The target is a bacterial addiction module toxin of the RelE/StbE family.

Target sequence: MSTVVWLDEALEDLKLIGEYIAQENANAAYNVLIKIKATADNLSRHPEIGRSGRVFGTREIVISDLPYILAYEITDRDIRILAVMHTSRKWPENFKHS

Starting antibody Fv, with each chain numbered sequentially: VH: EVKLLESGGGLVQPGGSQKLSCAASGFTFSEYFMSWVRQAPGKGLEWIGEIRPEEDEANYTPSLKDKFIISRDNAKNTLYLQMSKVRSEDTALYYCARGKDYSLDYWGQGTTLTVSS VL: DIVMTQAAFSNPVTLGTSASISCRSSKSVPKFFGNIQLYWYLQKPGQSPQLLIYQLSNRASGVPDRFSSSGSGTDFTLRISRVEAEDVGVYYCAQANVGTATFGGGTKLEIK

Structure prediction before any mutation:
Amino acid sequence: MSTVVWLDEALEDLKLIGEYIAQENANAAYNVLIKIKATADNLSRHPEIGRSGRVFGTREIVISDLPYILAYEITDRDIRILAVMHTSRKWPENFKHS
Amino acid sequence: EVKLLESGGGLVQPGGSQKLSCAASGFTFSEYFMSWVRQAPGKGLEWIGEIRPEEDEANYTPSLKDKFIISRDNAKNTLYLQMSKVRSEDTALYYCARGKDYSLDYWGQGTTLTVSS
Amino acid sequence: DIVMTQAAFSNPVTLGTSASISCRSSKSVPKFFGNIQLYWYLQKPGQSPQLLIYQLSNRASGVPDRFSSSGSGTDFTLRISRVEAEDVGVYYCAQANVGTATFGGGTKLEIK
Repeated sequence: MSTVVWLDEALEDLKLIGEYIAQENANAAYNVLIKIKATADNLSRHPEIGRSGRVFGTREIVISDLPYILAYEITDRDIRILAVMHTSRKWPENFKHS
Repeated sequence: EVKLLESGGGLVQPGGSQKLSCAASGFTFSEYFMSWVRQAPGKGLEWIGEIRPEEDEANYTPSLKDKFIISRDNAKNTLYLQMSKVRSEDTALYYCARGKDYSLDYWGQGTTLTVSS
Repeated sequence: DIVMTQAAFSNPVTLGTSASISCRSSKSVPKFFGNIQLYWYLQKPGQSPQLLIYQLSNRASGVPDRFSSSGSGTDFTLRISRVEAEDVGVYYCAQANVGTATFGGGTKLEIK
């Protein structure tokens, strides 16, 4: 089982996502961040469930039911979360009311 | 040597359909995003869309989404652009380009589609 | 969607002097993996576009060091020192994002 490590820029991505959503709904922001973190944590057991990433040597996984993609890298020692990227898809309605 | 050669252009009637091809060589085609970009006479570059190496997902400029279908055949090292219901504004030089990360690092010479008036 | 704006023509320059080409985006250009996703392409007369600069400031293979690019947020500049006759063409800035890309309208470099 590999250790999941968040790079500083991916942590900044999380911060900006949380702040954006919290302008409308603080509980929705929390739930979104939890889901993103849970998806990343699952990579420790299932590092190859993502697809080939846009950048060579990286992988990507779509966050279920959210307009976000995790970009990550598998190394000999760990799994590095490189970015959390917004897709061009619209927000689902449920984020505004949870 | 990376080479991209577009073909399938020519004269098409308004409302018609056309399929453009791009033959790739000199690299492992199945590992790269591939893109289509067009340039109307005397105008700038317009990104049409891209397709993932896995052949399963294409993304498009939103205004073109229902008009164009991008596909690829990795066994034949070929990228395709299917166009439907063409109009005079689709008259352009159509370029095939290789995606390296988020850049378009190699371009073909283009194939011209002319939609008669 | 992000709009990339360029003037259609640069101020004409004398061979051997410097030129600057501006690009402005309507929103902050994406930053992935610490890299700003701003690109420059050159289209010489009668030729296909070629990649010139990637990720804001990195020169593509074979591009001379007299080409440089800088900027942040929404304002970007391509600078060409010691302009040569073969630098004539149209320079396009572009941004890239997940599943999209957008070109500027292009700036034609003119020599006096």

All structures and outcomes here are computed predictions, and no binding was measured.

Q: How does heavy F33W/E54I/D101L compare with the starting design?

A: It scores far below it. Originally, heavy F33 lies against target R54, heavy E54 hydrogen-bonds to target S52, and heavy D101 to the backbone of target F56. Isoleucine and leucine side chains cannot make those bonds, and tryptophan needs more room. The mutant has no reliable predicted placement, so the cause stays uncertain.

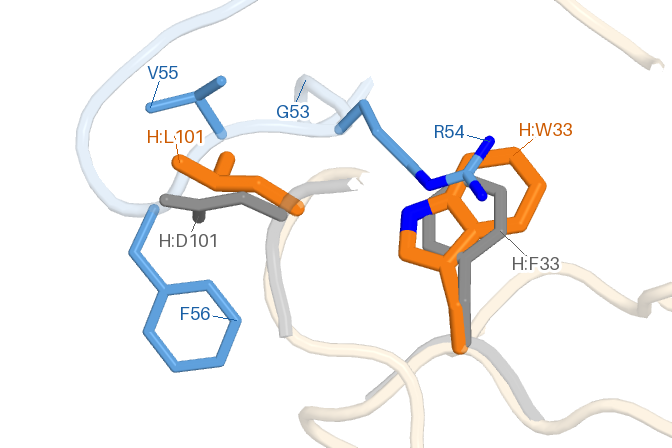
Heavy D101L and F33W overlaid on the earlier pose near target R54 and F56, with old side chains gray, new ones orange and target residues blue. Here and below, any dashes link polar atoms that lie close in one sampled model; the discussion ignores those that don't recur across predictions.

Q: What does heavy K100Y, in CDR-H3, do?

A: It scores above the start and becomes the current lead. The lysine has no stable contact with the target, whereas the tyrosine rests against target F56. An aromatic ring probably covers that nonpolar side chain better than a flexible, charged lysine can.

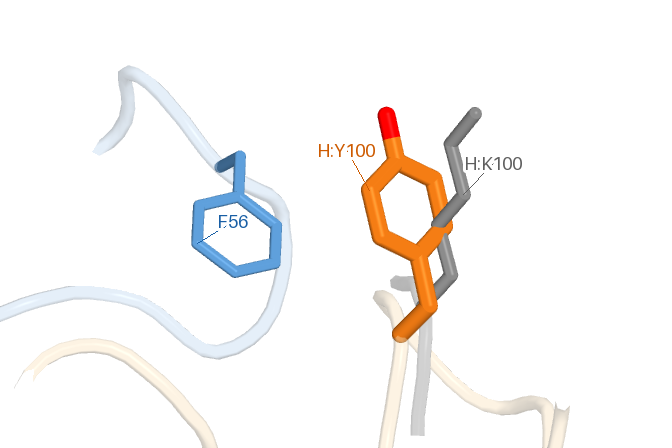
Heavy K100Y beside target F56.

Q: What about heavy E31L/E54R with light F33Y/G99P?

A: This mutant scores far below the current lead. It cannot be placed with confidence, which leaves only possible explanations. Heavy E54R reverses the charge of a partner of target S52, next to positive target R51. Light F33Y brings a hydroxyl to the nonpolar patch of target V55, A71, L82 and A83. Heavy E31 and light G99 have little contact to lose, though proline could constrain its loop.

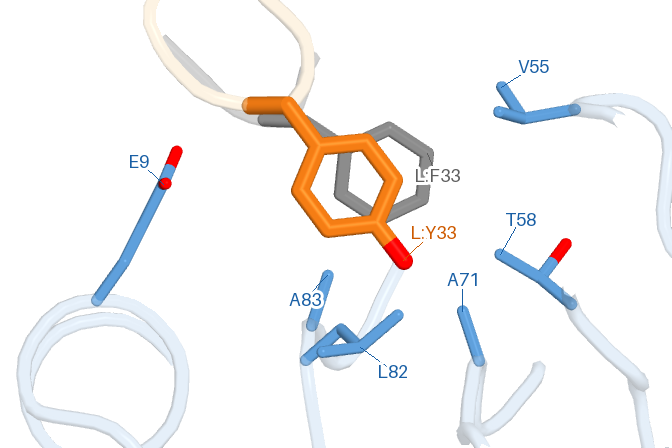
Light F33Y overlaid on the earlier pose near target V55, A71, L82 and A83.

Q: How does heavy Y102F, in CDR-H3, fare?

A: It scores below the current lead. The tyrosine lies against target R54 and V55, but the phenylalanine keeps only R54, and the neighboring heavy D101 loses its backbone hydrogen bond to that arginine. In this setting, removing the hydroxyl seems to change how the loop sits.

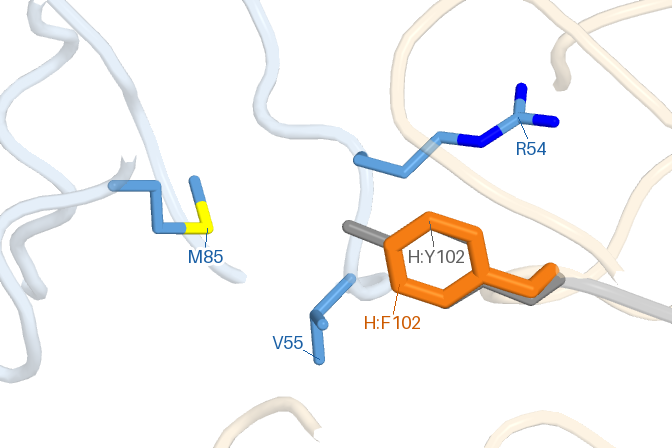
Heavy Y102F with target R54, V55 and M85.

Q: What happens with light V98I, in CDR-L3?

A: The result is a score below the current lead. Valine sits against target M85, while the longer isoleucine only grazes target H86 and T87. The binder shifts, and new contacts from heavy E31 to target F56 and heavy P53 to target S52 do not compensate. Space beside M85 may be too tight for the extra carbon.

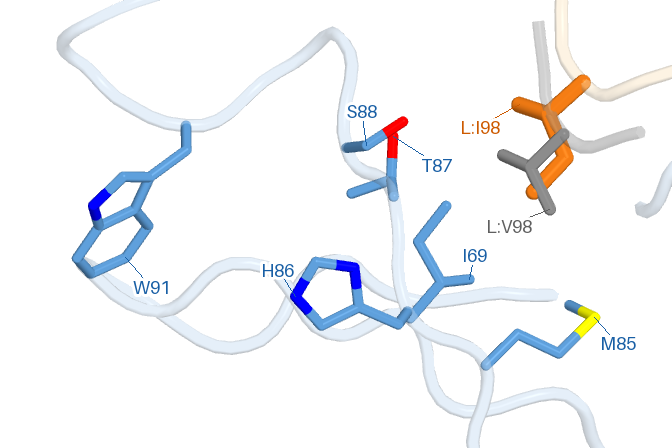
Light V98I with target M85, H86 and T87.

Q: And light F33W, in CDR-L1?

A: It scores far below the current lead. Tryptophan keeps target V55 and A83 and reaches M85, but gives up A71 and L82. As the binder moves, light F32 leaves target M85, and backbone hydrogen bonds break between light G34 and target E9 and between heavy D101 and target R54. The larger ring is probably too bulky for this patch.

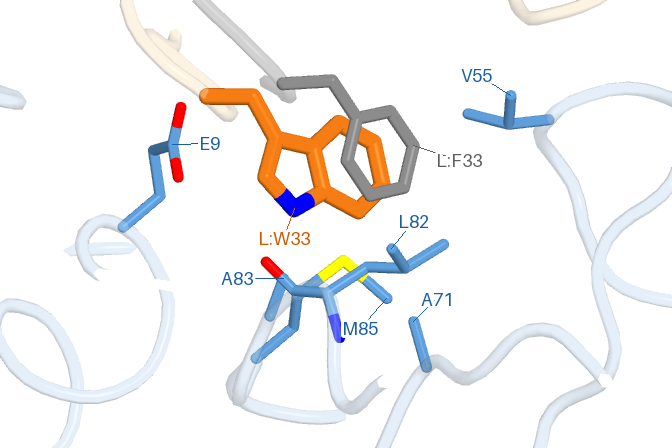
Light F33W with target V55, A71, L82, A83 and M85.

Q: What is the effect of heavy R52N, in CDR-H2?

A: This single replacement scores far below the current lead. The arginine forms a salt bridge with target E60, hydrogen-bonds to the backbone of target S52, and lies along target R51 despite their like charges. The mutant has no dependable predicted position, plausibly because short, neutral asparagine lacks the reach and charge for these roles.

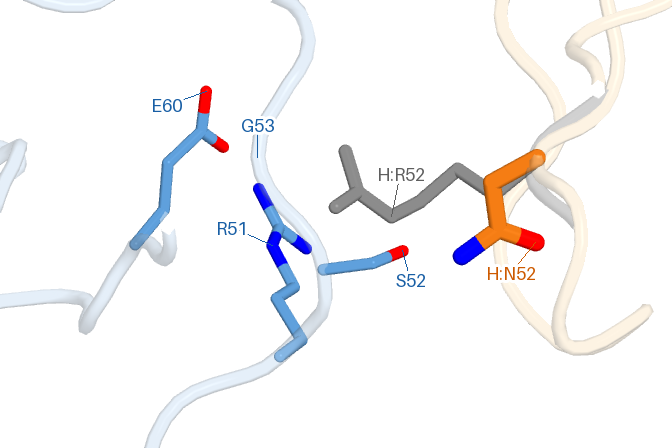
Heavy R52N overlaid on the earlier pose near target R51, S52 and E60.

Q: Where does heavy E31G/R52I/Y102W with light G34S land?

A: It scores far below the current lead. No convincing complex is predicted. Losing heavy R52 and its salt bridge to target E60 could be enough, given the previous mutant. The larger ring at heavy 102, beside target R54 and V55, cannot be judged separately, nor can the replacements near target F56 and E9.

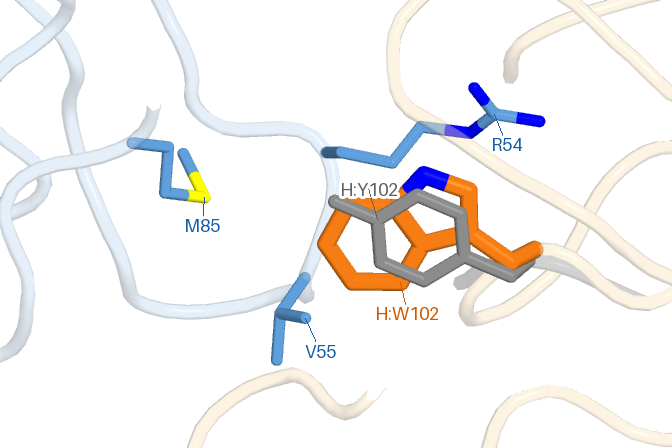
Heavy Y102W overlaid on the earlier pose near target R54, V55 and M85.

Q: How does heavy R52D/D101N with light N97E perform?

A: The combination scores far below the current lead. Aspartate at heavy 52 makes no lasting contact and may be repelled by target E60. The binder shifts, and heavy E57 loses its salt bridge to target R51. Heavy N101 preserves the aspartate's contacts with target R54, V55 and F56, while light E97 merely brushes target S88, so the charge reversal at heavy 52 is the likeliest cause.

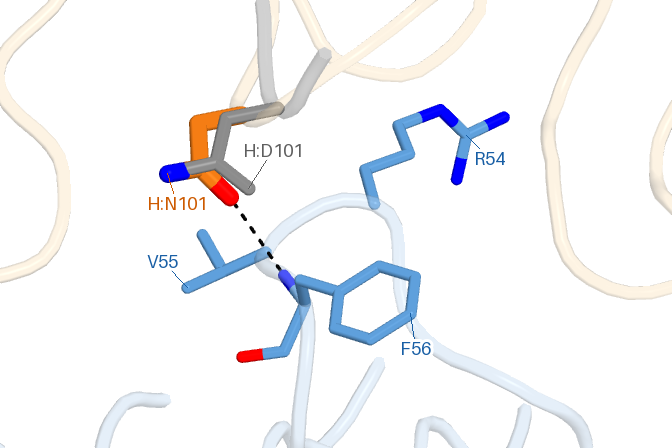
Heavy D101N with target R54, V55 and F56.

Q: What does light G34K, in CDR-L1, change?

A: It scores level with the current lead and is not kept. Glycine's backbone hydrogen bond to target E9 gives way to a faint contact from the lysine. Opposite charges are now close, but no salt bridge forms. The original bond appears to be dispensable.

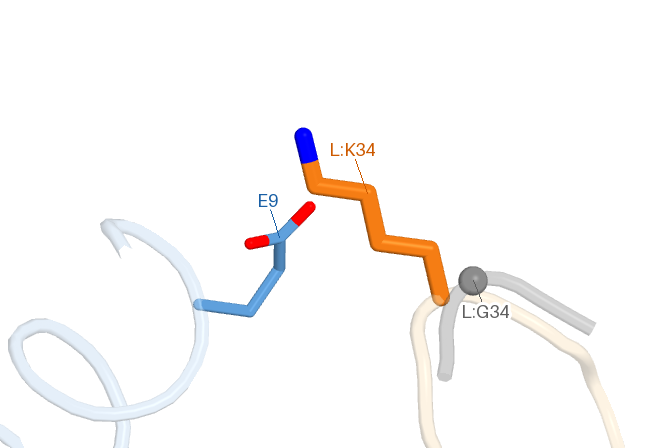
Light G34K beside target E9.

Q: What comes of heavy Y102F with light F33I/G99D?

A: This mutant scores above the current lead and takes its place, with all three replacements carried forward. Unlike the glycine, light D99 engages the target, touching T87 and hydrogen-bonding to both the side chain and backbone of S88. Light I33 retains only target L82 from the old ring's patch, while light F32 now reaches target V55. Heavy F102 holds both target R54 and V55 this time, although the backbone bonds from heavy D101 to target R54 and light G34 to target E9 are lost.

Since heavy Y102F alone is unfavorable, the light-chain replacements probably supply the gain. The new bonds from light D99 are an attractive explanation, but no mutant isolates them.

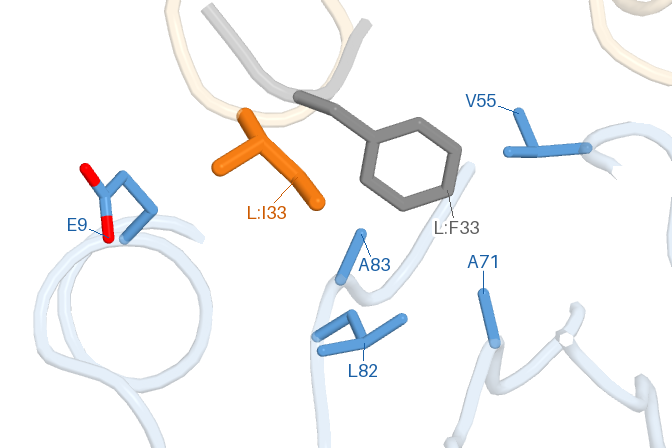
Light F33I with target V55, A71, L82 and A83.

Q: How does heavy Y32N, in CDR-H1, compare?

A: It scores about even with the current lead, which stays unchanged. Tyrosine rests against target F56, while asparagine hardly reaches it. This ring may matter little because heavy Y100 also covers F56.

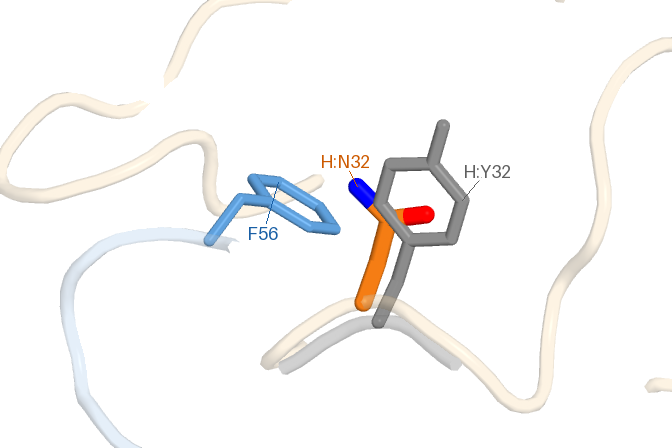
Heavy Y32N beside target F56.

Q: What about heavy E50P/D101K with light N97V?

A: It scores far below the current lead. The replacements remove heavy E50's salt bridge to target R54 and the side chains that hydrogen-bond to the target backbone, heavy D101 at F56 and light N97 at H86. Lysine also brings positive charge near target R54. Any of these could matter, and the predicted placement is too uncertain to tell.

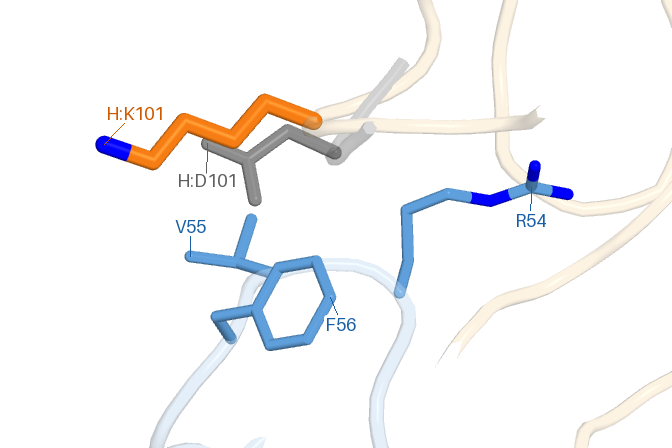
Heavy D101K overlaid on the earlier pose near target R54, V55 and F56.

Q: How does heavy F33Y/E57I with light T100L turn out?

A: The mutant scores far below the current lead. It has no trustworthy predicted arrangement on the target. Isoleucine cannot replace heavy E57's salt bridge to target R51, and heavy F33Y adds a hydroxyl to the ring beside target G53 and R54. Light T100 only skims target S88, making its replacement a less obvious suspect.

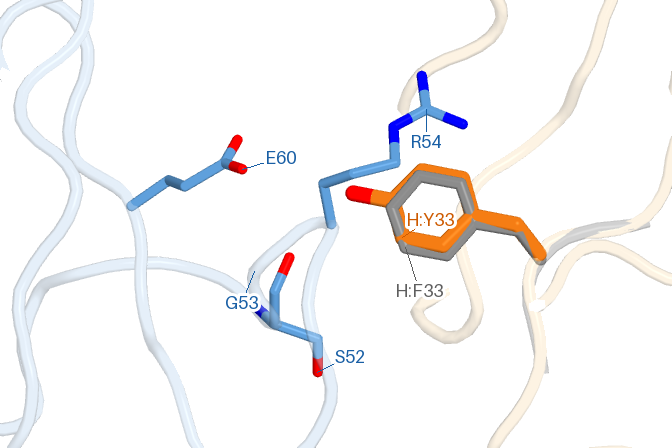
Heavy F33Y overlaid on the earlier pose near target G53 and R54.

Q: What happens with heavy P53E/E54H/D101H and light T100V?

A: This set scores above the current lead and is carried forward whole. Heavy H101 keeps the aspartate's contact with target V55 and its hydrogen bond to the backbone of target F56. Heavy H54 gives up the glutamate's bonds to target S52, heavy E53 only brushes target S52 and G53, and light V100 remains marginal at target S88. These contacts do not explain the gain, but they suggest that the bonds from heavy E54 are not essential.

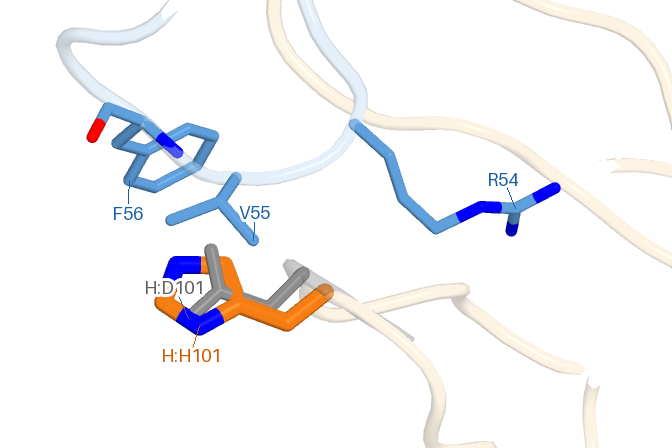
Heavy D101H with target R54, V55 and F56.

Q: What does heavy H101Y do?

A: It scores far below the current lead. Tyrosine stays against target V55 and gains a backbone hydrogen bond to target R54, but loses histidine's bond to the backbone of target F56. Heavy Y32 and Y100 both come away from F56 too. The longer side chain probably cannot place its polar group where aspartate, asparagine and histidine can, and it may displace the neighboring rings.

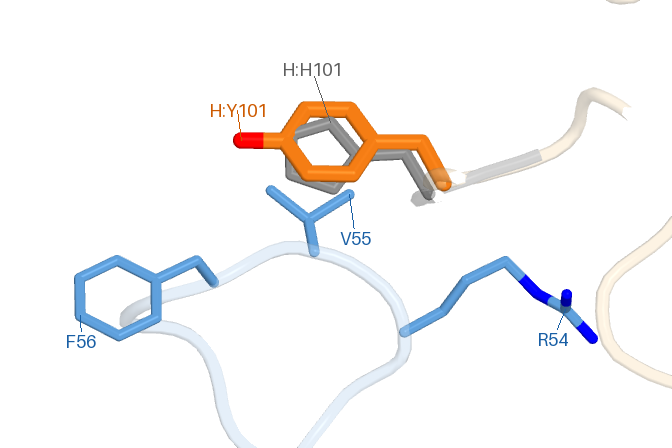
Heavy H101Y with target R54, V55 and F56.

Q: And heavy Y100P/H101Y with light F32Y/N97D?

A: Together they score far below the current lead. Both heavy replacements lose touch with target F56, and light D97 lacks the asparagine's bond to the backbone of target H86. Light Y32 gains hydrogen bonds to target E60 and the backbone of target R54 but leaves A71 and A83. Heavy H101Y is already damaging alone, so the effects of the others remain unclear.

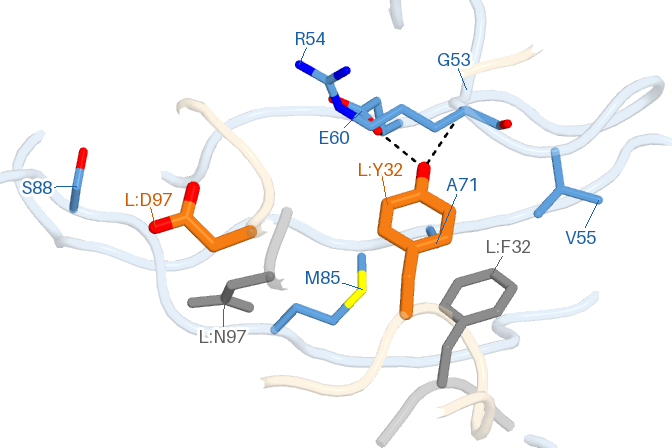
Light F32Y and N97D with target R54, V55, E60, M85 and S88.

Q: How does heavy F33Y, in CDR-H1, fare alone?

A: It scores below the current lead. Both rings lie against target R54, so the contacts offer no clear reason. The added hydroxyl may be partly buried without a hydrogen-bonding partner.

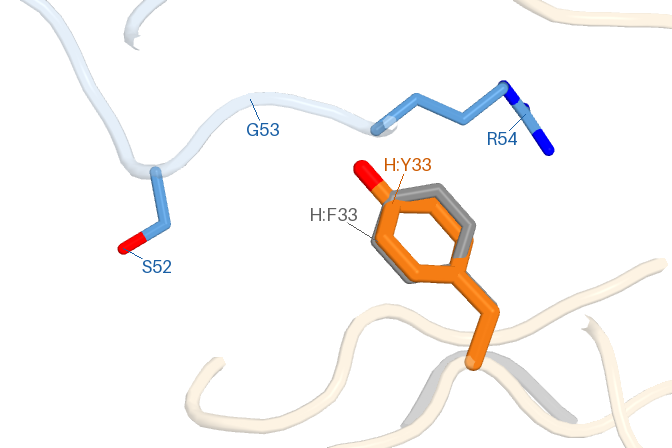
Heavy F33Y with target S52, G53 and R54.

Q: Which design is best overall?

A: The best carries heavy P53E/E54H/K100Y/D101H/Y102F and light F33I/G99D/T100V. It scores far above the start, and its interface is predicted with moderate confidence.

Final sequence: VH: EVKLLESGGGLVQPGGSQKLSCAASGFTFSEYFMSWVRQAPGKGLEWIGEIREHEDEANYTPSLKDKFIISRDNAKNTLYLQMSKVRSEDTALYYCARGYHFSLDYWGQGTTLTVSS VL: DIVMTQAAFSNPVTLGTSASISCRSSKSVPKFIGNIQLYWYLQKPGQSPQLLIYQLSNRASGVPDRFSSSGSGTDFTLRISRVEAEDVGVYYCAQANVDVATFGGGTKLEIK

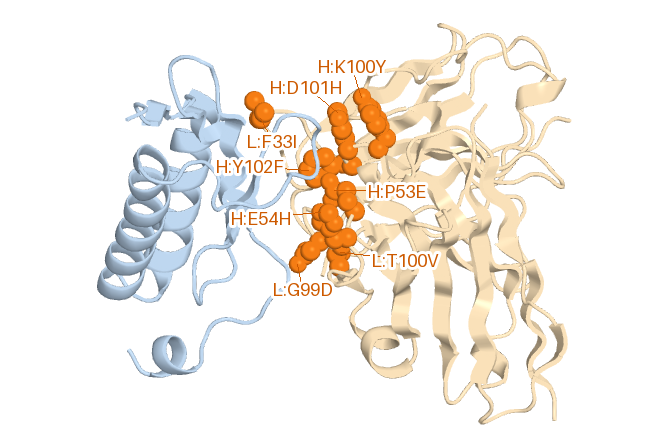
The whole final complex, with the target pale blue, the binder pale orange and side chains that differ from the start as orange spheres.

Q: What does this target want from a binder?

A: Around the target loop from R51 to F56, the predictions favor complementary charges edged with aromatic rings. Heavy R52 pairs with target E60, and every mutant lacking it does much worse. Heavy E50 and E57 pair with target R54 and R51, though neither is tested alone. Phenylalanines at heavy 33 and 102 flank target R54, with tyrosine an alternative at 102. Target F56 suits an aromatic ring at heavy 100 and, at heavy 101, a compact polar side chain such as histidine or aspartate that can bond to its backbone.

On the light chain, the predictions favor nonpolar side chains of fitting size: F32 over target V55, A71, A83 and M85, I33 against target L82, and V98 against target I69 and M85. Short polar residues suit the adjoining target loop, with light N97 bonding to H86 and light D99 to S88. Heavy 32 and light 34 appear more forgiving.

The predictions argue against removing the salt bridges and against enlarging closely fitted side chains, particularly to tyrosine at heavy 33 or 101, tryptophan at light 33, or isoleucine at light 98.